# Mutational analysis of a nanobody against a DUF3090 domain-containing protein

The target was a DUF3090 domain-containing protein from Chloroflexota.

Target sequence: MLIEIKPADHLIAGCIGEPGDRTFYIQTAKLDEIVTLLCEKFQVQQLANAIQDFIDKMYDKDSTINISDIDQNSDQLKFMVPLEPLFRVGEIGIGYDEKDELMFLRISKLASDDEYLEDDFEHVTVRIWATVEKMYHMAKEGQLSVAGGRPICGNCMQPIDPHGHFCPKSNGHQ

Starting nanobody sequence: QVQLQESGGGLVQAGGSLRLSCAASGSDGPFNGMGWYRQAPGKQREFVAISYREDIYYAGSVKGRFTISRDNAKNTVYLQMNSLEPEDTAVYYCNVRLGIYAYWGQGTQVTVSA

This is the structural model for those sequences.
């Protein structure tokens, strides 16, 4: 089963919940069609890194893709209801279509063992098409959510606790 | 192709400990992440722990009881499992990350008896 969102009007990666009990999601929408996917914290970081690497490679290959025109201060992105996830994220693929000038994500349901695949396992994939700018902002917002919304130490790239932060990169940052 | 060799599974009494290991070979690139998922009978596969780049991530149900560690020189990830409970019984799958790609081991059975 393939679900296409082309183009995405809304694309966000982030979390909801209290510190220490946060749930991470990828959400996309086109008009009234909302797709919410459940993922792990590390997967949001992985996606953010992969999107940035992909954009950097696109820019190196075609300098007419001007990343400096992307607004570095995006509008606040908010999750939409309903928040019930369609599935838990397993695999993510990234691509770019020069004809449509859109990036896409191909996100598949987390696989189970062969017994589940033979019995009732439904192969579900969501393909999300968005502008380079929307992908960039999703990745940036996702990275901030992984950091827990606290200030990030510029030296070790870890969140700064209001009452103390021990920098493992040995500068003694407090 | 990436090849994964898992070891360390077995049968242990509740409150006991086990240490899993997984060695990865067959790739020229450094692995961004190495970690573990598990699947209990009749349940969906679930995340356990991963060492990804400079960070370590745990599922809430194992935090404080399980410790992940990594030897980059040997491309090997370890999962020290302490204070094991019967609900930790599952097949544990090694999972390694290279860029956005994920690779899976065949799994090793962990059984925790009451």
């Amino acid at each position: 089963m393939l679900i296409e969102i082309k183009p995405a009007d809304h694309l966000i990666a982030g979390c909801i919940g209290e510190p220490g009990d946060r749930t991470f999601y990828i959400q996309t929408a086109k008009l009234d069609e909302i797709v919410t996917l459940l993922c792990e914290k590390f997967q949001v970081q992985q996606l953010a890194n992969a999107i940035q690497d992909f954009i950097d490679k696109m820019y190196d290959k075609d300098s007419t893709i001007n990343i400096s025109d992307i607004d570095q201060n995006s509008d606040q992105l908010k999750f939409m209801v309903p928040l019930e996830p369609l599935f838990r994220v397993g695999e993510i693929g990234i691509g770019y279509d020069e004809k449509d000038e859109l990036m896409f994500l191909r996100i598949s349901k987390l696989a189970s063992d062969d017994e589940y695949l033979e019995d009732d396992f439904e192969h579900v994939t969501v393909r999300i098409w968005a502008t380079v700018e929307k992908m960039y902002h999703m990745a940036k917002e996702g990275q901030l959510s992984v950091a827990g919304g606290r200030p990030i130490c510029g030296n070790c790239m870890q969140p700064i606790d209001p009452h103390g932060h021990f920098c493992p990169k040995s500068n003694g940052h407090q | 192709q990436v090849q994964l060799q898992e070891s360390g599974g077995g049968l242990v009494q509740a409150g006991g400990s086990l240490r899993l290991s997984c060695a990865a070979s067959g790739s020229d690139g450094p692995f961004n992440g190495m970690g573990w998922y598990r699947q209990a009978p009749g349940k969906q596969r679930e995340f356990v722990a991963i060492s990804y780049r400079e960070d370590i991530y745990y599922a809430g149900s194992v935090k404080g009881r399980f410790t992940i560690s990594r030897d980059n020189a040997k491309n090997t990830v370890y999962l020290q499992m302490n204070s094991l409970e019967p609900e930790d019984t599952a097949v544990y799958y090694c999972n390694v990350r290279l860029g956005i790609y994920a690779y899976w081991g065949q799994g090793t059975q962990v059984t925790v008896s009451a």

All structures and effects described here were computed, using a structure prediction model and its interface score, and none was confirmed by experiment.

## CDR3 and CDR2 along the target helix

The first design carried I100L in CDR3, and the modelled interface improved. Binder I100 had packed against target Q46 and A50 on a helix and I92 on a strand. Leucine kept this packing and also reached target I94, although the backbone hydrogen bond to Q46 was lost. Leucine branches farther from the backbone than isoleucine, which may suit this largely hydrophobic patch. Elsewhere, binder Q44 gained a hydrogen bond to target R88. This became the working design.

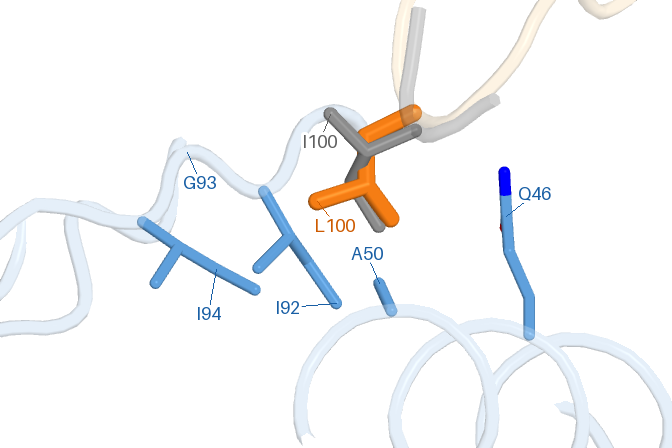
I100L, with the old side chain in gray, the new one in orange, and target Q46, A50, I92, G93 and I94 in blue. The close-ups each come from a single predicted structure, whose polar contacts are dashed; the description keeps to bonds found in a majority of the models.

When Y52S in CDR2 was combined with R97G in CDR3, the modelled interface deteriorated sharply. Binder Y52 had lain against target Q46 and hydrogen-bonded to N49, while binder R97 had rested on target F42 and hydrogen-bonded to Q46. The variant could not be placed reliably on the target. Both replacements were probably too small to reach the helix, but their effects were not separated.

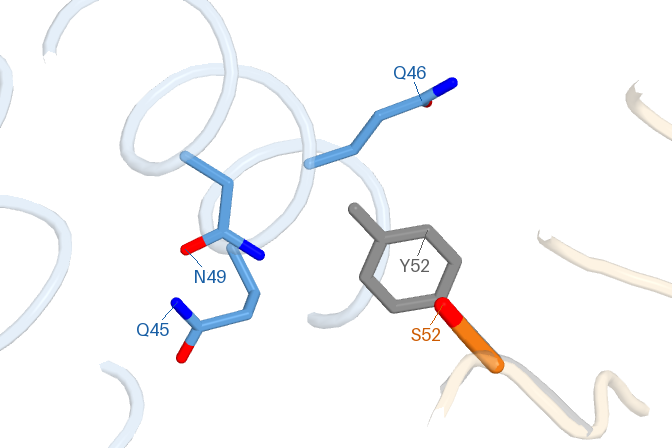
Y52S, superimposed on the working design's pose, with target Q45, Q46 and N49.

A design pairing Y57N in CDR2 with the reversion L100I was far inferior by the score, and its binding mode was uncertain. Asparagine removed the ring that had covered target K41 and F42, and the reversion removed the leucine that reached target I94. Because the starting nanobody had formed an interface with isoleucine, Y57N was the likelier cause.

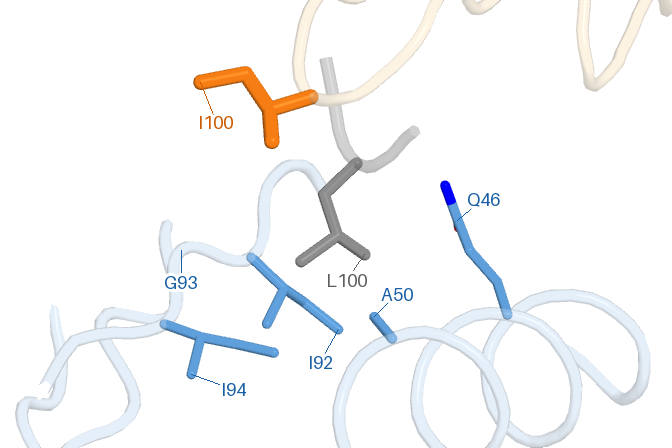
L100I, overlaid on the working design's pose, with target Q46, A50, I92 and I94.

Y57N together with R97K also caused a large deterioration in the modelled interface. No dependable pose emerged, so new contacts could not be assigned. Both original side chains had touched target F42. Lysine preserves arginine's charge but lacks its flat, hydrogen-bonding guanidinium group, so either mutation could have contributed.

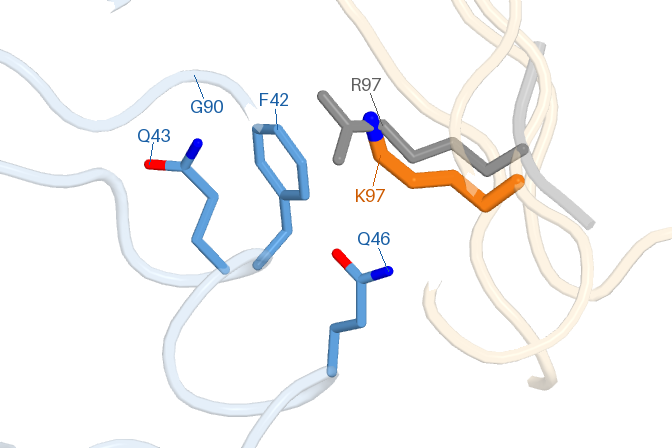
R97K beside target F42, Q43, Q46 and G90.

R97Q alone was far inferior to the working design by the score. The model no longer settled on a placement for the nanobody. Glutamine can form hydrogen bonds, but it is shorter than arginine and may have been unable to span target F42 and Q46.

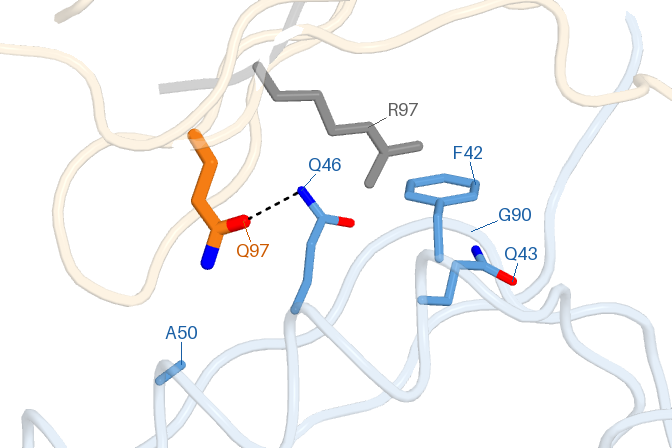
R97Q with target F42, Q43, Q46 and A50.

With Y52V and R97F, the modelled interface deteriorated, though less severely. Binder V52 only grazed target F42 and lost the tyrosine's contacts with Q46 and N49. Binder F97 packed against target F42 and Q46, without arginine's hydrogen bond. Binder R53 gained a salt bridge to target D53 and binder A102 packed against target E91, while the bond from binder Q44 to target R88 disappeared. The contacts suggested that a ring was acceptable at position 97 and that the cost arose mainly at 52.

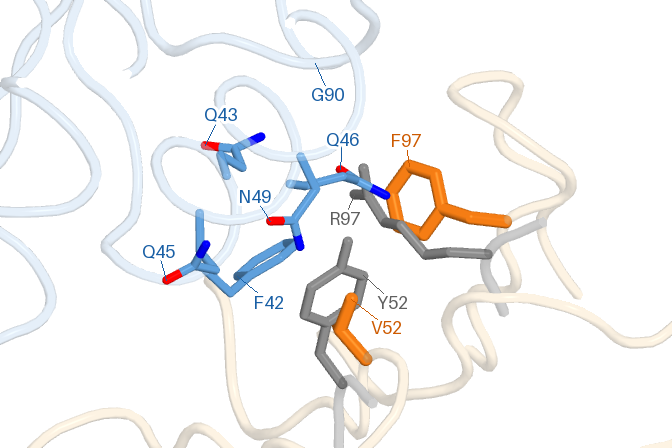
R97F and Y52V with target F42, Q45, Q46 and N49.

The combination of Y52F and G99L was much inferior by the score and gave no trustworthy pose. Phenylalanine lacks the hydroxyl that presumably linked binder Y52 to target N49. Binder G99 had hydrogen-bonded to target Q46 through its backbone, and a leucine there may have crowded the helix or altered the CDR3 turn.

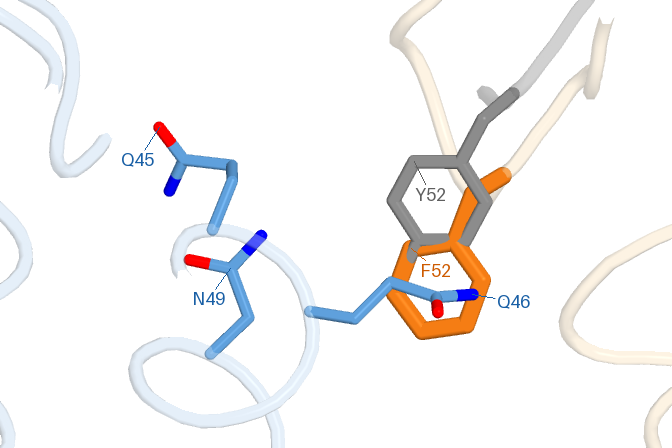
Y52F near target Q45, Q46 and N49.

Introducing L100W and Y101H made the modelled interface deteriorate greatly. Binder L100 had fitted between the target's helix and strand, whereas binder Y101 had only brushed target E91. The new complex was too uncertain to interpret. Tryptophan may have been too bulky for the leucine site, although an effect of histidine could not be excluded.

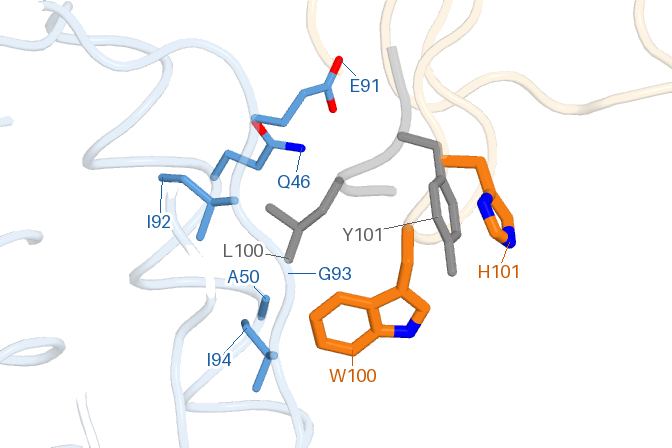
L100W and Y101H with target Q46, A50, E91, I92 and I94.

The single mutation Y57W proved far inferior by the score. Tyrosine had lain against target K41 and F42, and with tryptophan the nanobody had no well-defined position. Aromatic character alone was therefore insufficient, perhaps because the larger ring system did not fit at this end of the helix. The working design still carried only I100L.

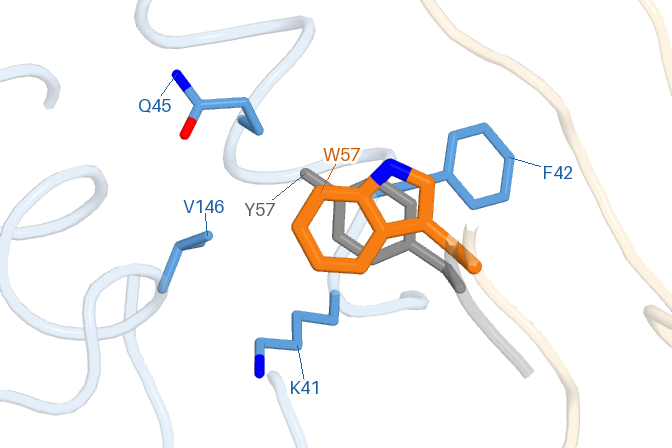
Y57W with target K41, F42, Q45 and V146.

## The target strand at E91 and the helix at N49

The next design carried Y101E and A102S in CDR3, and the modelled interface improved. Both original residues had made only marginal contact with target E91. Binder S102 now hydrogen-bonded to it, as suits a small hydroxyl-bearing residue beside a glutamate, while binder E101 had no persistent partner on the target. Binder R45 also gained packing against target L110, and binder Q44 lost its bond to target R88. The serine bond was a plausible source of the gain, but neither mutation was tested alone. Both entered the working design.

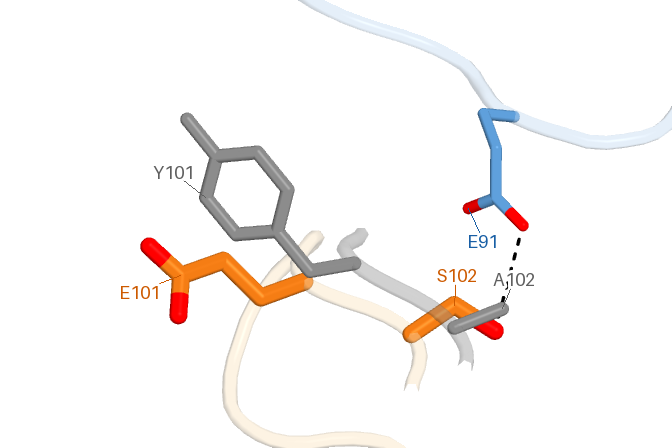
A102S and Y101E beside target E91.

Against this new reference, Y52L with S102L was far inferior by the score. Binder Y52 and S102 had hydrogen-bonded to target N49 and E91, respectively, and the variant could not be positioned with confidence. Leucine side chains cannot form such bonds and probably matched these polar partners poorly.

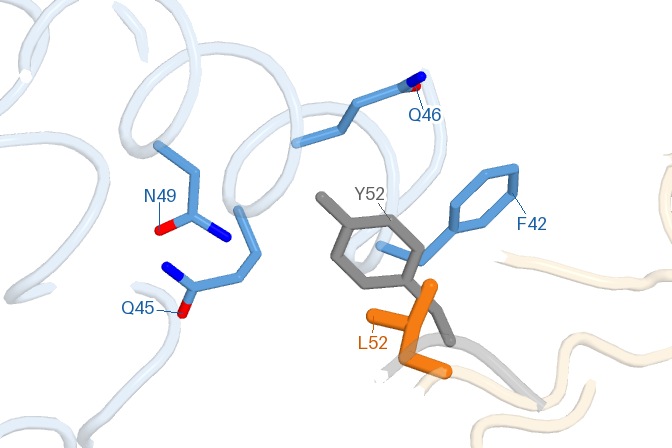
Y52L, superimposed on the working design's pose, with target F42, Q45, Q46 and N49.

The modelled interface also deteriorated steeply with Y52Q alone, and no reliable arrangement was predicted. Glutamine could in principle have bonded to target N49, but it lacks tyrosine's reach and the broad ring available for packing against target Q46. Polarity by itself thus seemed inadequate at this position.

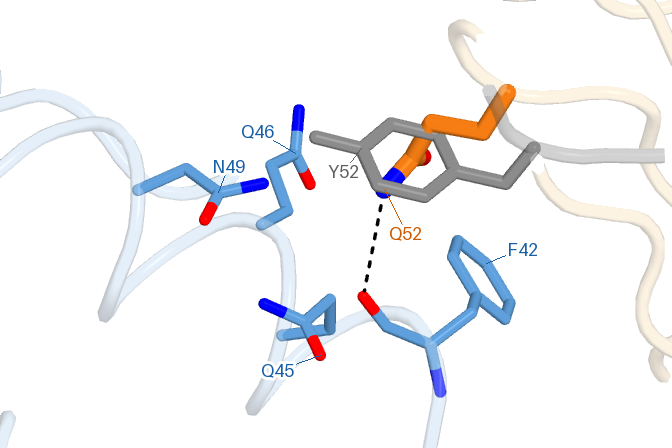
Y52Q with target F42, Q45, Q46 and N49.

## CDR1 and the surface around target F42 and Q46

A design combining G29F in CDR1 with R97Y was superior by the score. Binder Y97 packed against both target F42 and Q46, replacing arginine's hydrogen bond to the latter. Binder Y37 regained contact with target F42, and binder Y52 with target Q45, as in the starting complex. Position 29 made no lasting target contact before or after. Ring packing at 97 was the more direct explanation, but an indirect effect of G29F remained possible. The working design took on both mutations.

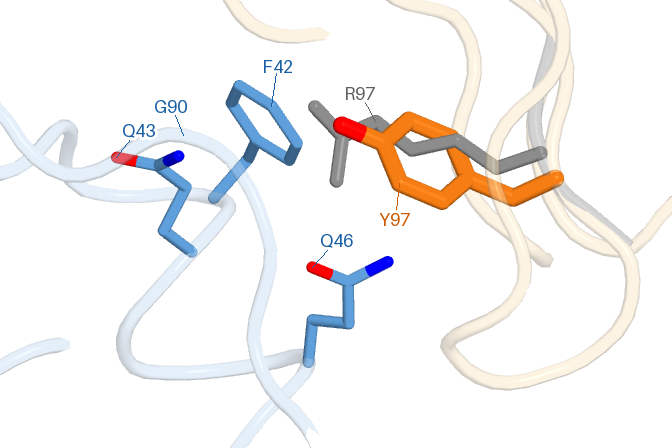
R97Y beside target F42, Q43, Q46 and G90.

I50E in CDR2 and L100S together produced a severe deterioration of the modelled interface, leaving the pose unresolved. Binder I50 had packed against target F42, and binder L100 against target Q46, A50, I92 and I94. Glutamate would put a charge beside the phenyl ring, and serine would leave the hydrophobic patch largely uncovered. Either could have accounted for the result.

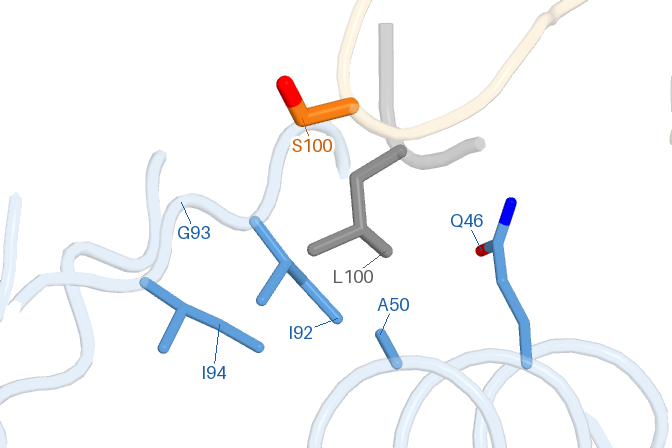
L100S, overlaid on the working design's pose, with target Q46, A50, I92 and I94.

I50L by itself was far inferior by the score. The original contact with target F42 did not explain so large an effect, and the variant offered no credible pose to examine. Since size and hydrophobicity were preserved, isoleucine's branching near the backbone may have mattered for local shape.

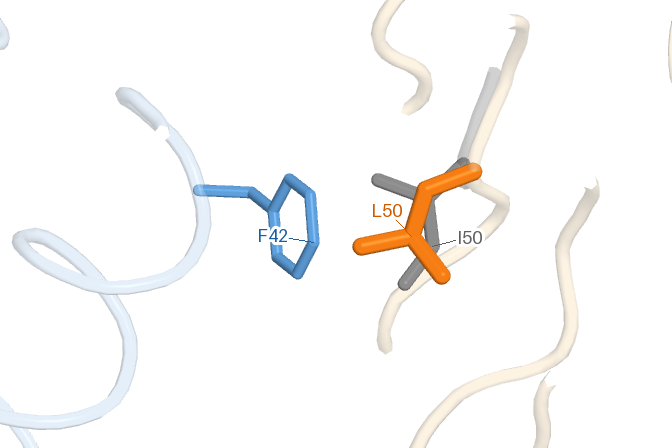
I50L next to target F42.

After Y57K and G99L were introduced, the modelled interface deteriorated markedly and the nanobody's placement became uncertain. Lysine replaced the ring on target K41 and F42 with a positive charge that K41 might repel. Leucine may again have disturbed the backbone bond from binder position 99 to target Q46, although G99L was never tested separately.

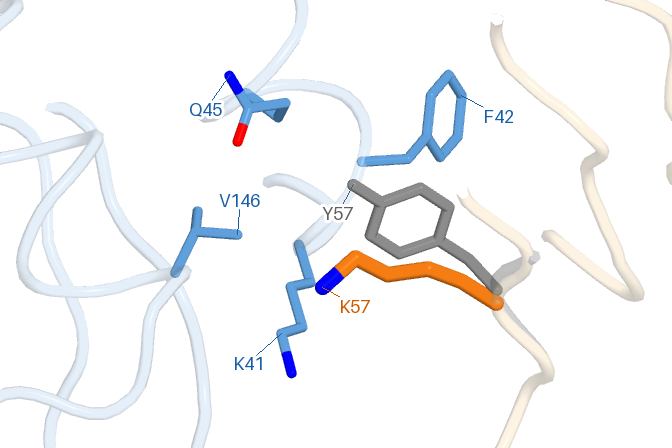
Y57K, superimposed on the working design's pose, with target K41, F42, Q45 and V146.

## The junction of the target helix and strand

Y52F with Y97W was inferior to the working design by the score. Binder W97 kept the packing against target F42 and Q46 and extended to E91, and binder S102 gained a backbone hydrogen bond to that glutamate. Binder F52 still touched target Q46 but lost both the Q45 packing and the N49 hydrogen bond. The losses at 52 may have outweighed the added contacts, or tryptophan may itself have been a poorer fit.

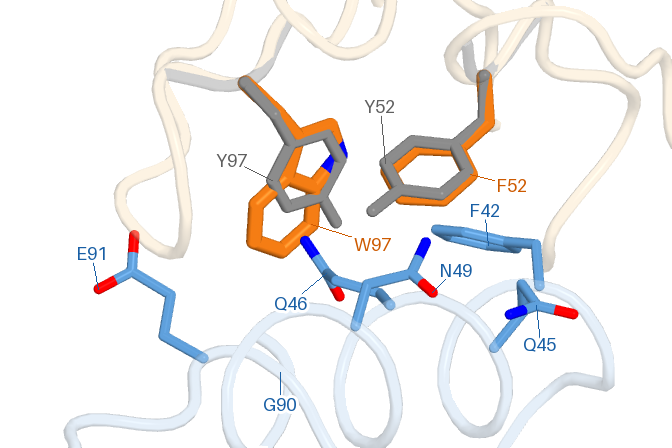
Y97W and Y52F, with the earlier binder laid onto the new pose, near target F42, Q45, Q46, N49 and E91.

With L100I and S102E, the modelled interface deteriorated substantially, and no convincing pose was found. Isoleucine had not reached target I94 in the starting complex. Glutamate replaced the serine bonded to target E91 and would have brought two negative charges together, which probably added to the penalty.

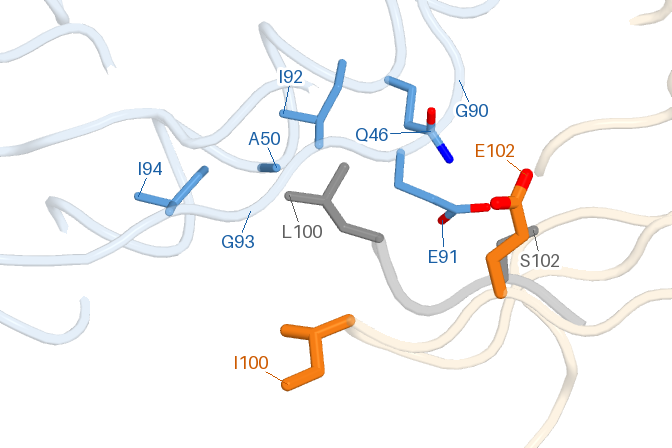
L100I and S102E, overlaid on the working design's pose, with target Q46, A50, E91, I92 and I94.

## The whole interface

The best design carried G29F, R97Y, I100L, Y101E and A102S. It was far superior to the starting nanobody by the score, and its interface was predicted with confidence.

Final sequence: QVQLQESGGGLVQAGGSLRLSCAASGSDFPFNGMGWYRQAPGKQREFVAISYREDIYYAGSVKGRFTISRDNAKNTVYLQMNSLEPEDTAVYYCNVYLGLESYWGQGTQVTVSA

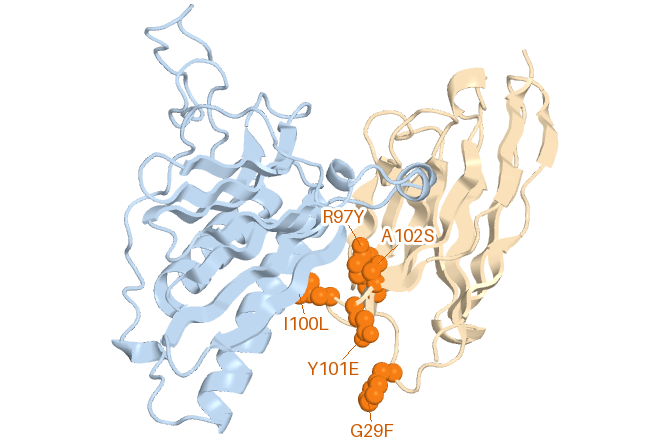
The final complex, with the target in pale blue, the binder in pale orange and the side chains that differ from the start as orange spheres.

The predictions favored a binder that surrounded target F42 with aromatic and hydrophobic side chains, here Y37, F47, I50, Y57 and Y97. Shape appeared important, since even I50L and Y57W were very costly. Farther along the helix, the preferred binder residues were tyrosine at 52, which combined packing with a bond to target N49, and glycine at 99, whose backbone bonded to target Q46. Toward the strand, the predictions favored leucine at 100 for target A50, I92 and I94, and serine at 102 for target E91. The evidence for positions 99 and 102, and for tyrosine at 97, came only from paired mutations.

Several unmutated binder residues completed the modelled interface. R53 formed a salt bridge with target D53, framework Q39, R45 and Y93 engaged target D113, and framework Y37 and W104 covered target L110. Binder F29 and E101 had no steady contacts, so their value remained uncertain.

Overall, the predictions favored keeping binder I50, Y52, Y57 and G99, and avoiding glycine or flexible polar replacements for the ring at 97, very small or bulky residues at 100, and charges placed against target F42 or beside like charges at target K41 and E91.